Nanobody variants against a RusA family endodeoxyribonuclease

Target, a RusA family crossover junction endodeoxyribonuclease from Bacillota: MTSFTVHGEPQGKARPRAVRQSGAMHIYTPQKTKDYEREIAMAYKTQCSGMFSGAVSVTICAYFKIPKSASRKRVLEMIEDEIKPTKKPDADNIAKAVCDALNGIAYKDDSCVVQLNVEKFYAKEPYIRVYISEA

Starting binder, a 121-residue nanobody: QVQLQESGGGLVQAGGSLRLSCAASGRDITRNAVGWYRQAPGKERELVATIFRSGRTAYADSVRGRFTIARDNAKNTVYLQMNSLNPEDTAVYYCNAVDGLGDAKDGDGYWGQGTQVTVSS

Computed backbone of the complex, before any changes:
Amino acid sequence: MTSFTVHGEPQGKARPRAVRQSGAMHIYTPQKTKDYEREIAMAYKTQCSGMFSGAVSVTICAYFKIPKSASRKRVLEMIEDEIKPTKKPDADNIAKAVCDALNGIAYKDDSCVVQLNVEKFYAKEPYIRVYISEA
Amino acid sequence: QVQLQESGGGLVQAGGSLRLSCAASGRDITRNAVGWYRQAPGKERELVATIFRSGRTAYADSVRGRFTIARDNAKNTVYLQMNSLNPEDTAVYYCNAVDGLGDAKDGDGYWGQGTQVTVSS
Repeated sequence: MTSFTVHGEPQGKARPRAVRQSGAMHIYTPQKTKDYEREIAMAYKTQCSGMFSGAVSVTICAYFKIPKSASRKRVLEMIEDEIKPTKKPDADNIAKAVCDALNGIAYKDDSCVVQLNVEKFYAKEPYIRVYISEA
Repeated sequence: QVQLQESGGGLVQAGGSLRLSCAASGRDITRNAVGWYRQAPGKERELVATIFRSGRTAYADSVRGRFTIARDNAKNTVYLQMNSLNPEDTAVYYCNAVDGLGDAKDGDGYWGQGTQVTVSS
């Protein structure tokens, strides 16, 4: 079992875009999503080692920045998980970004992920923490 | 500010049991993800058990079926029940709580000072 942290506001996978080049349709992943996936992959490579060979369970804890405008009482409620983030990116999009970024790095293919959990929280400083265990 | 204190380590014979405790002060952190790590001499620190806010647990294969992580929210404490100990479980055991406040430097969360577990054959 391993875990790693990616600093910054949680991001979700943007849907691919279809563009026309040289008379043909091409599918592109937006650059922001590519940059985030590279950051996730680098975090795994620097904080973890090796590759899982079998079925895995993935858990993603996503920590969203507490708004600067929040009152002291509201900040405490957010830290204590009495107020939960109900904003984009959606949990499934976060999961897609993380799982895609780890293809060929943490596991051979994301079909190896047989259990997937995503939880959204507030924190003073934003990040995600990813846990991977053999299933 | 959160401080974590591990306890319950010691010397035990192979096949024995120990229960480690991770008591938190300052803030209630048992609702965050809490993990137990261990570091044996000459080895890197490894994650052996995690309890998530939902109460779901995950274990390293080397301890699955022998170790049980649990929490007591009223005592702001997380436990590691270690059964069927063998000499390869000898290590310093640390608890780590993920930081919901942003007080921990580098985003790694809070760490305790560790408790020694020694398993003799």

The site is mostly a surface of target strands, carrying the aromatic residues Y63, F121, Y127 and Y131, with I79, E80 and D81 nearby. The binder meets it with its three CDR loops and part of its framework. Numbering is sequential along each chain and follows no antibody scheme.

All structures and binding outcomes here are computed, not measured. Each step is compared with the baseline, the best design so far.

1. Q: Binder R27 touches target I79 and forms a salt bridge with E80, while binder A58 and G107 only graze the target. Do R27L, A58I and G107H compromise binding? A: No, predicted binding about matches the baseline, which stays. L27 loses contact, but I58 rests on target M1 and Y131, and H107 on target H7, E125 and Y127. Gains and losses may cancel.

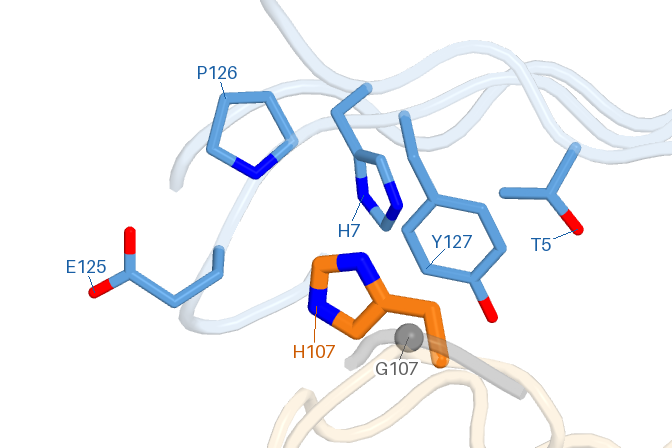
G107H near target H7, E125 and Y127, with the old side chain gray, the new one orange and target residues blue. Here and below, any dashes link polar atoms that lie close in one sampled model; some don't hold up in repeat predictions, and the text doesn't count them.

2. Q: Binder R56 hydrogen bonds to target T59 and lies against N117, while binder S54 and G102 make only glancing contact. Should S54H, R56Q and G102W leave binding intact, or change it? A: They are predicted to leave it intact, and the baseline stands. Q56 loses the bond to target T59, H54 gains one to target E119, and W102 hardly engages. One polar contact may compensate for the other.

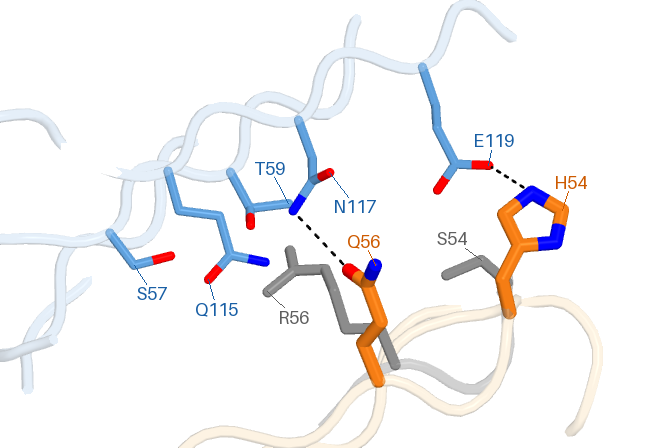
R56Q and S54H near target T59, N117 and E119.

3. Q: Binder R31, in CDR1, has no lasting target contact. How does R31I affect the thermodynamic favorability of binding? A: Computed favorability goes up, and this becomes the baseline. I31 also lacks a steady partner, but its neighbor N32 now packs against target Y63 and F121, and binder R53 no longer sits near the like charge of target K84. The benefit is probably indirect, through how the loops settle.

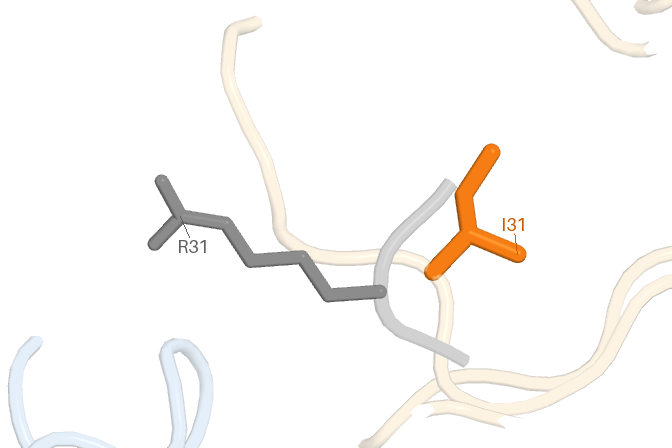
R31I, with no target residue close enough to draw.

4. Q: Binder F52, in CDR2, rests on target T59 and Y131, and binder D106 has a backbone hydrogen bond to target H7. Would F52E and D106N strengthen the grip? A: No, the predicted grip is far weaker, and both are dropped. No reliable pose emerges. Putting a charge where a nonpolar ring packs is plausibly costly, though this step cannot separate the two replacements.

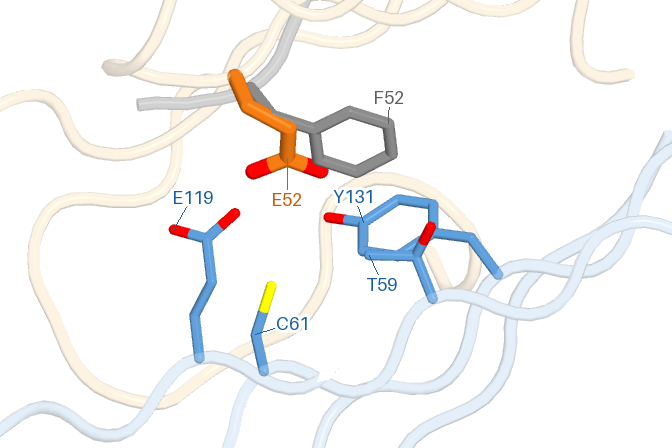
F52E laid onto the baseline pose, near target T59, C61 and Y131.

5. Q: Binder Y59, in CDR2, just brushes target M1 and S133. Is Y59I likely to hurt the interaction? A: No, the modelled interaction stays about the same, and the baseline is kept. I59 still skims target M1, suggesting that neither side chain contributes much here.

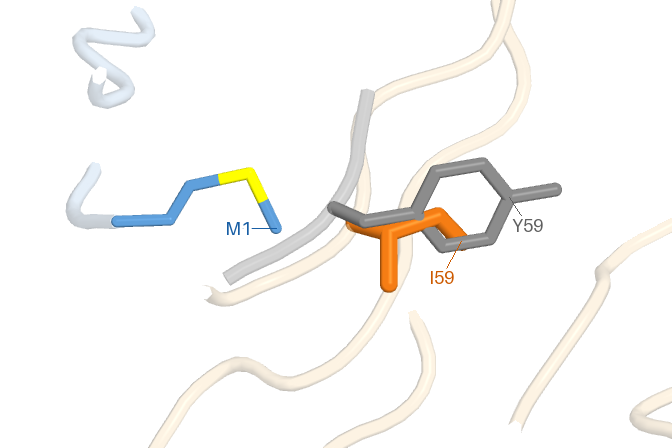
Y59I beside target M1.

6. Q: Binder F52 contacts target T59 and Y131, and binder L101, in CDR3, contacts target I79 and K124. Will F52Y and L101I let the binder engage more strongly? A: No, far less strongly by prediction, so neither is kept. The pose is too uncertain to read. Both changes look conservative, but an added hydroxyl or a branch nearer the backbone could disturb a close fit.

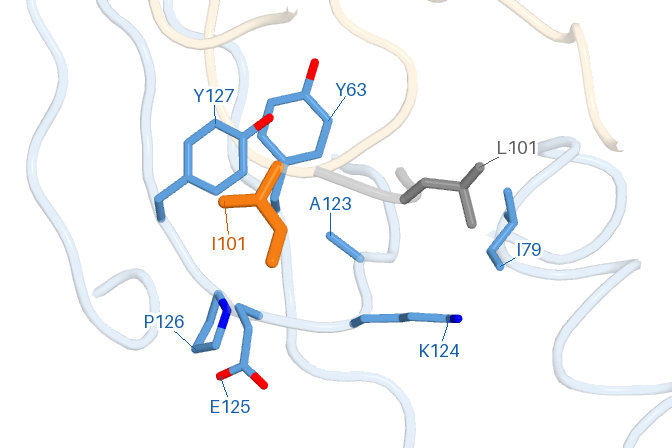
L101I laid onto the baseline pose, near target I79, K124 and Y127.

7. Q: Binder A104, in CDR3, makes no steady contact. Does A104E compromise binding? A: Yes, predicted binding suffers greatly, and A104 stays. There is no dependable pose, and the contacts do not explain the loss.

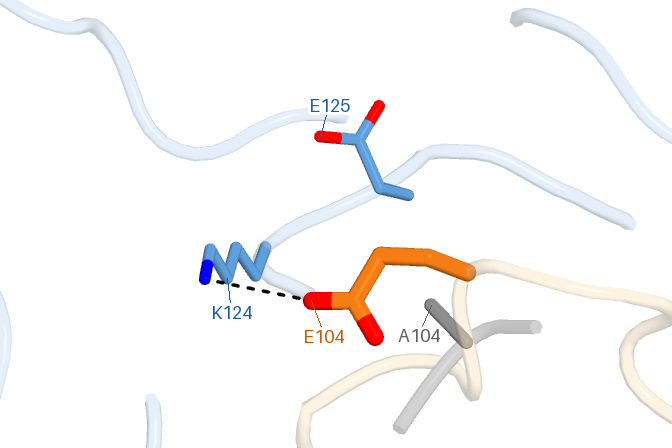
A104E near target K124 and E125.

8. Q: Binder A33 grazes target Y131, binder G100 bonds backbone to backbone with target K124, and binder L101 lies against target I79 and K124. Should A33F, G100Y and L101E leave binding intact, or change it? A: They change predicted binding much for the worse and are discarded. The binder cannot be placed with confidence. Two bulky rings may crowd the interface, and glutamate may suit target I79 poorly, but no single cause is isolated.

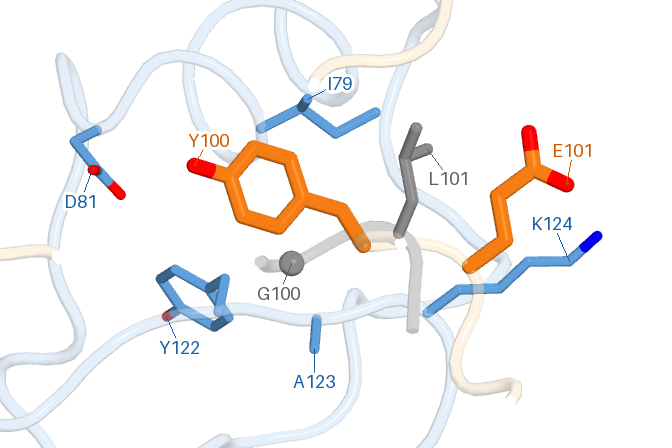
G100Y and L101E near target I79, D81 and K124.

9. Q: In CDR3, binder V98 touches target Y63, Y127 and R129, and binder L101 touches target I79 and K124. How do V98F and L101Y affect the favorability of binding? A: Computed favorability rises sharply, and both enter the baseline. F98 lies on target Y127 and R129, while Y101 keeps the leucine's partners. Rings offer broad surfaces for packing against tyrosine and arginine, which may help, though this step alone cannot assign the credit.

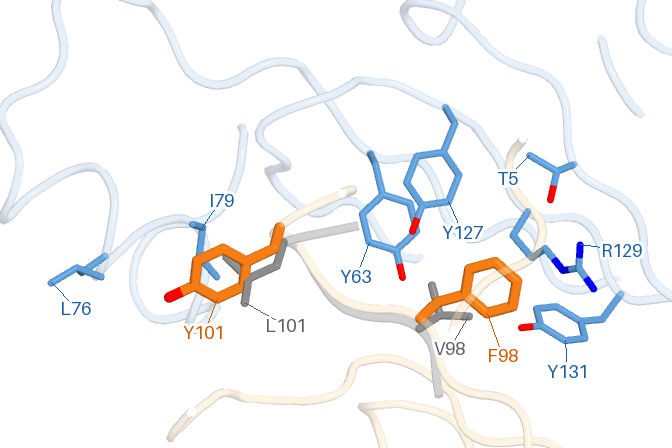
V98F and L101Y near target I79, Y127 and R129.

10. Q: Binder G100 shares a backbone hydrogen bond with target K124. Would G100P strengthen the grip? A: No, it greatly weakens the predicted grip, so glycine stays. The model keeps that bond, but loses those from binder Y37 to target S3 and binder G107 to target T5. Proline's ring restricts the backbone, so this loop may need glycine's flexibility or small size, which would also fit step 8.

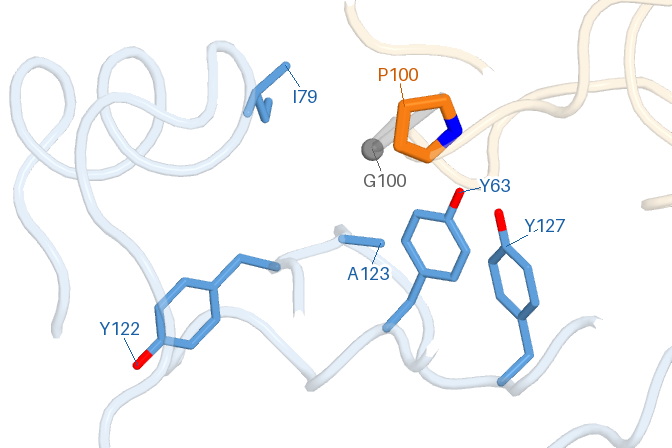
G100P near target Y63, A123 and Y127.

11. Q: Binder R53, in CDR2, forms a salt bridge with target D81 and leans on F121. Is R53P likely to hurt the interaction? A: Yes, the predicted harm is large, and R53 is retained. P53 still meets target F121, but the salt bridge goes, as does the bond from binder Y37 to target S3. New contacts by binder I31 apparently cannot offset the lost charge pair or a stiffer loop.

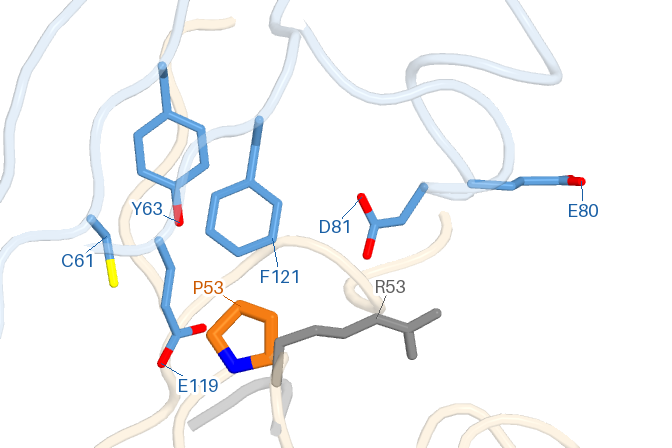
R53P near target D81, E119 and F121.

12. Q: Binder F52 sits against target T59 and Y131. Will F52Y alone let the binder engage more strongly? A: No, predicted engagement is far weaker, and the baseline holds. No trustworthy pose is found. Tyrosine adds only a hydroxyl, so this spot probably lacks room or a partner for a polar group, consistent with F52E. This replacement could account for step 6 by itself, leaving the effect of L101I unknown.

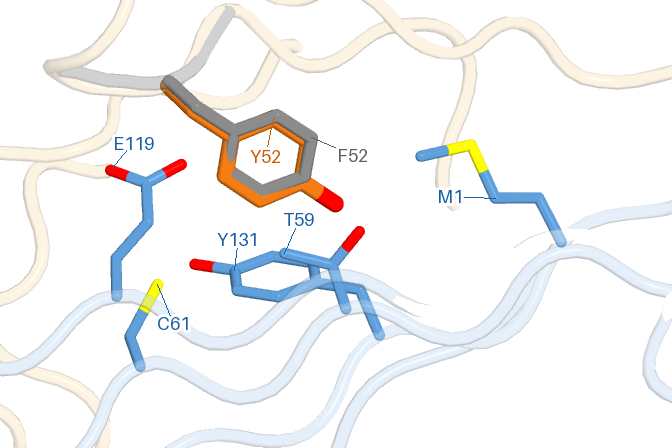
F52Y laid onto the baseline pose, near target T59, C61, E119 and Y131.

13. Q: Binder I29 lightly touches target E80, and binder A58 rests on target M1. Should I29Y and A58W leave binding intact, or change it? A: Modelled binding becomes far worse, and neither is carried forward. Y29 reaches target I79 and W58 stays on target M1, but the pose shifts. Binder Y37 loses its bonds to target S3 and R129, and binder T50 leaves target Y131. Either large ring may push the binder out of register.

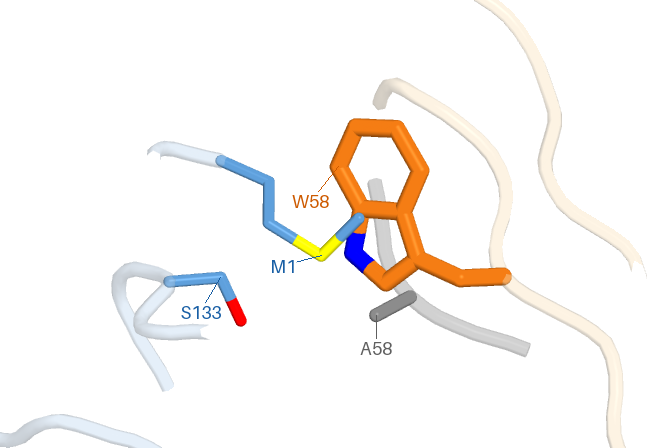
A58W near target M1 and S133.

14. Q: Binder N32, in CDR1, hydrogen bonds to target Y63 and packs against both Y63 and F121. How does N32L affect the favorability of binding? A: Computed favorability goes down, so N32 stays. L32 holds no steady contact. Leucine is similar in size but has no side-chain amide, suggesting that the hydrogen bond seats this residue against the rings.

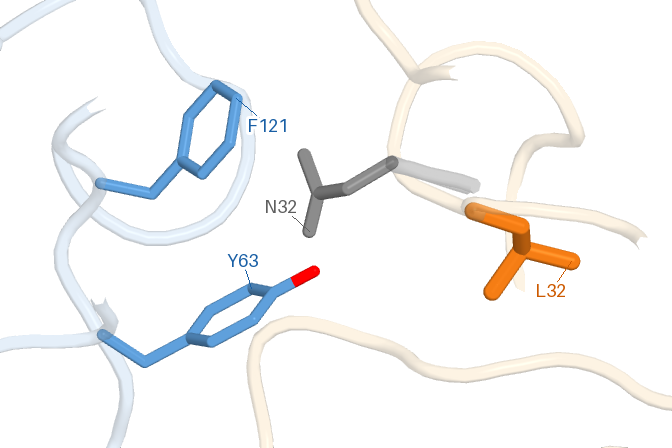
N32L beside target Y63 and F121.

15. Q: Binder Y101 contacts target I79 and K124. Does reverting it, with Y101L, compromise binding? A: No, predicted binding roughly matches the baseline, which keeps Y101. Leucine touches the same partners, so either side chain seems adequate. This variant differs from the step 3 design only by V98F, which points to F98 as the main source of the gain in step 9.

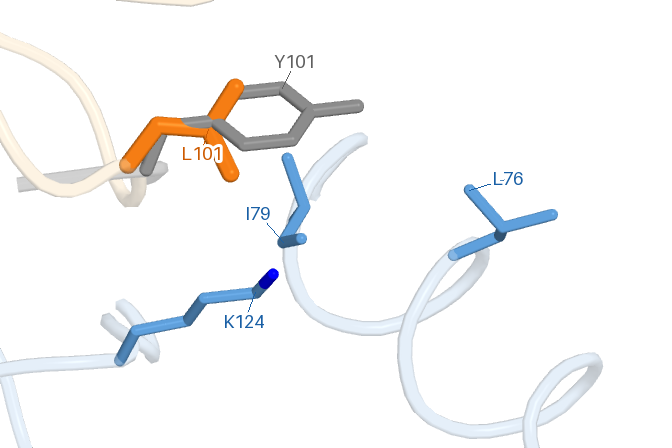
Y101L near target L76, I79 and K124.

16. Q: Binder Y101 rests on target I79 and K124, while backbone hydrogen bonds link binder D106 to target H7 and binder G107 to target T5 and R129. Would Y101D, D106L and G107Q strengthen the grip? A: No, the modelled grip is much weaker, and all three are dropped. D101 gains a salt bridge with target K124 but leaves I79. Binder positions 106 and 107 lose their bonds, as does binder D99 with target Y127. One charge pair probably cannot repay this loosening of CDR3.

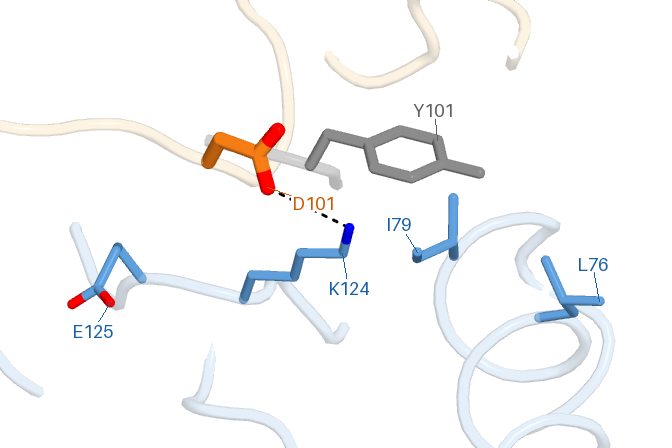
Y101D near target I79, K124 and E125.

17. Q: Binder T30 touches and hydrogen bonds to target E80, binder T50 lies on target Y131, and the backbone of binder G107 bonds to target T5 and R129. Are T30P, T50V and G107E likely to hurt the interaction? A: No, they are predicted to help, and all join the baseline. P30 loses contact, but binder Y101 now bonds to target E80. V50 meets target M1 as well as Y131, and E107 trades its backbone bonds for packing and a hydrogen bond with target H7. Valine's methyl in place of a hydroxyl may suit its nonpolar neighbors, though no replacement is tested alone.

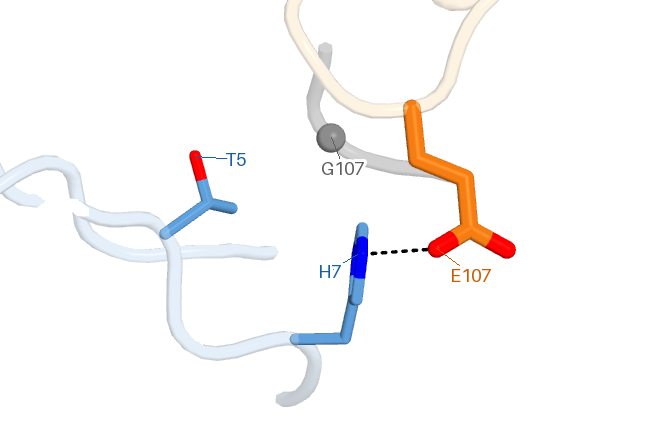
G107E near target T5 and H7.

The best design overall comes from step 17. It carries T30P, R31I, T50V, V98F, L101Y and G107E, has a confidently modelled interface, and is predicted to bind far better than the start.

Final sequence: QVQLQESGGGLVQAGGSLRLSCAASGRDIPINAVGWYRQAPGKERELVAVIFRSGRTAYADSVRGRFTIARDNAKNTVYLQMNSLNPEDTAVYYCNAFDGYGDAKDEDGYWGQGTQVTVSS

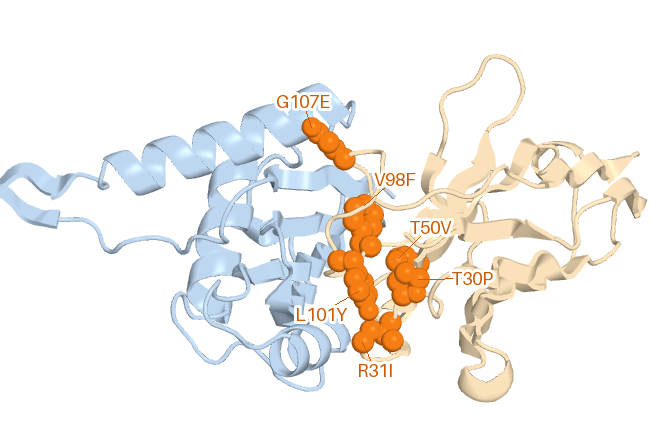
The whole final complex, with the target pale blue, the binder pale orange and side chains that differ from the start as orange spheres.

For this target, the predictions favor nonpolar rings on its strands: binder F52 against target T59, C61 and Y131, and binder F98 against target Y127 and R129. Around them they favor specific polar partners: binder N32 for target Y63, binder R53 for target D81, and probably framework Y37 for target S3 and R129. CDR3 fares best with glycine at 100, alanine at 104, and leucine or tyrosine at 101 to cover target I79. Isoleucine is preferred to arginine at binder position 31, and binder P30, V50 and E107 are favored as a set.

The predictions argue against a hydroxyl, and probably a charge, at binder position 52, proline at 53 or 100, leucine at 32 and glutamate at 104. Acidic residues at 101 and large rings at 29, 33, 58 or 100 are also suspect, although that evidence comes only from combined replacements.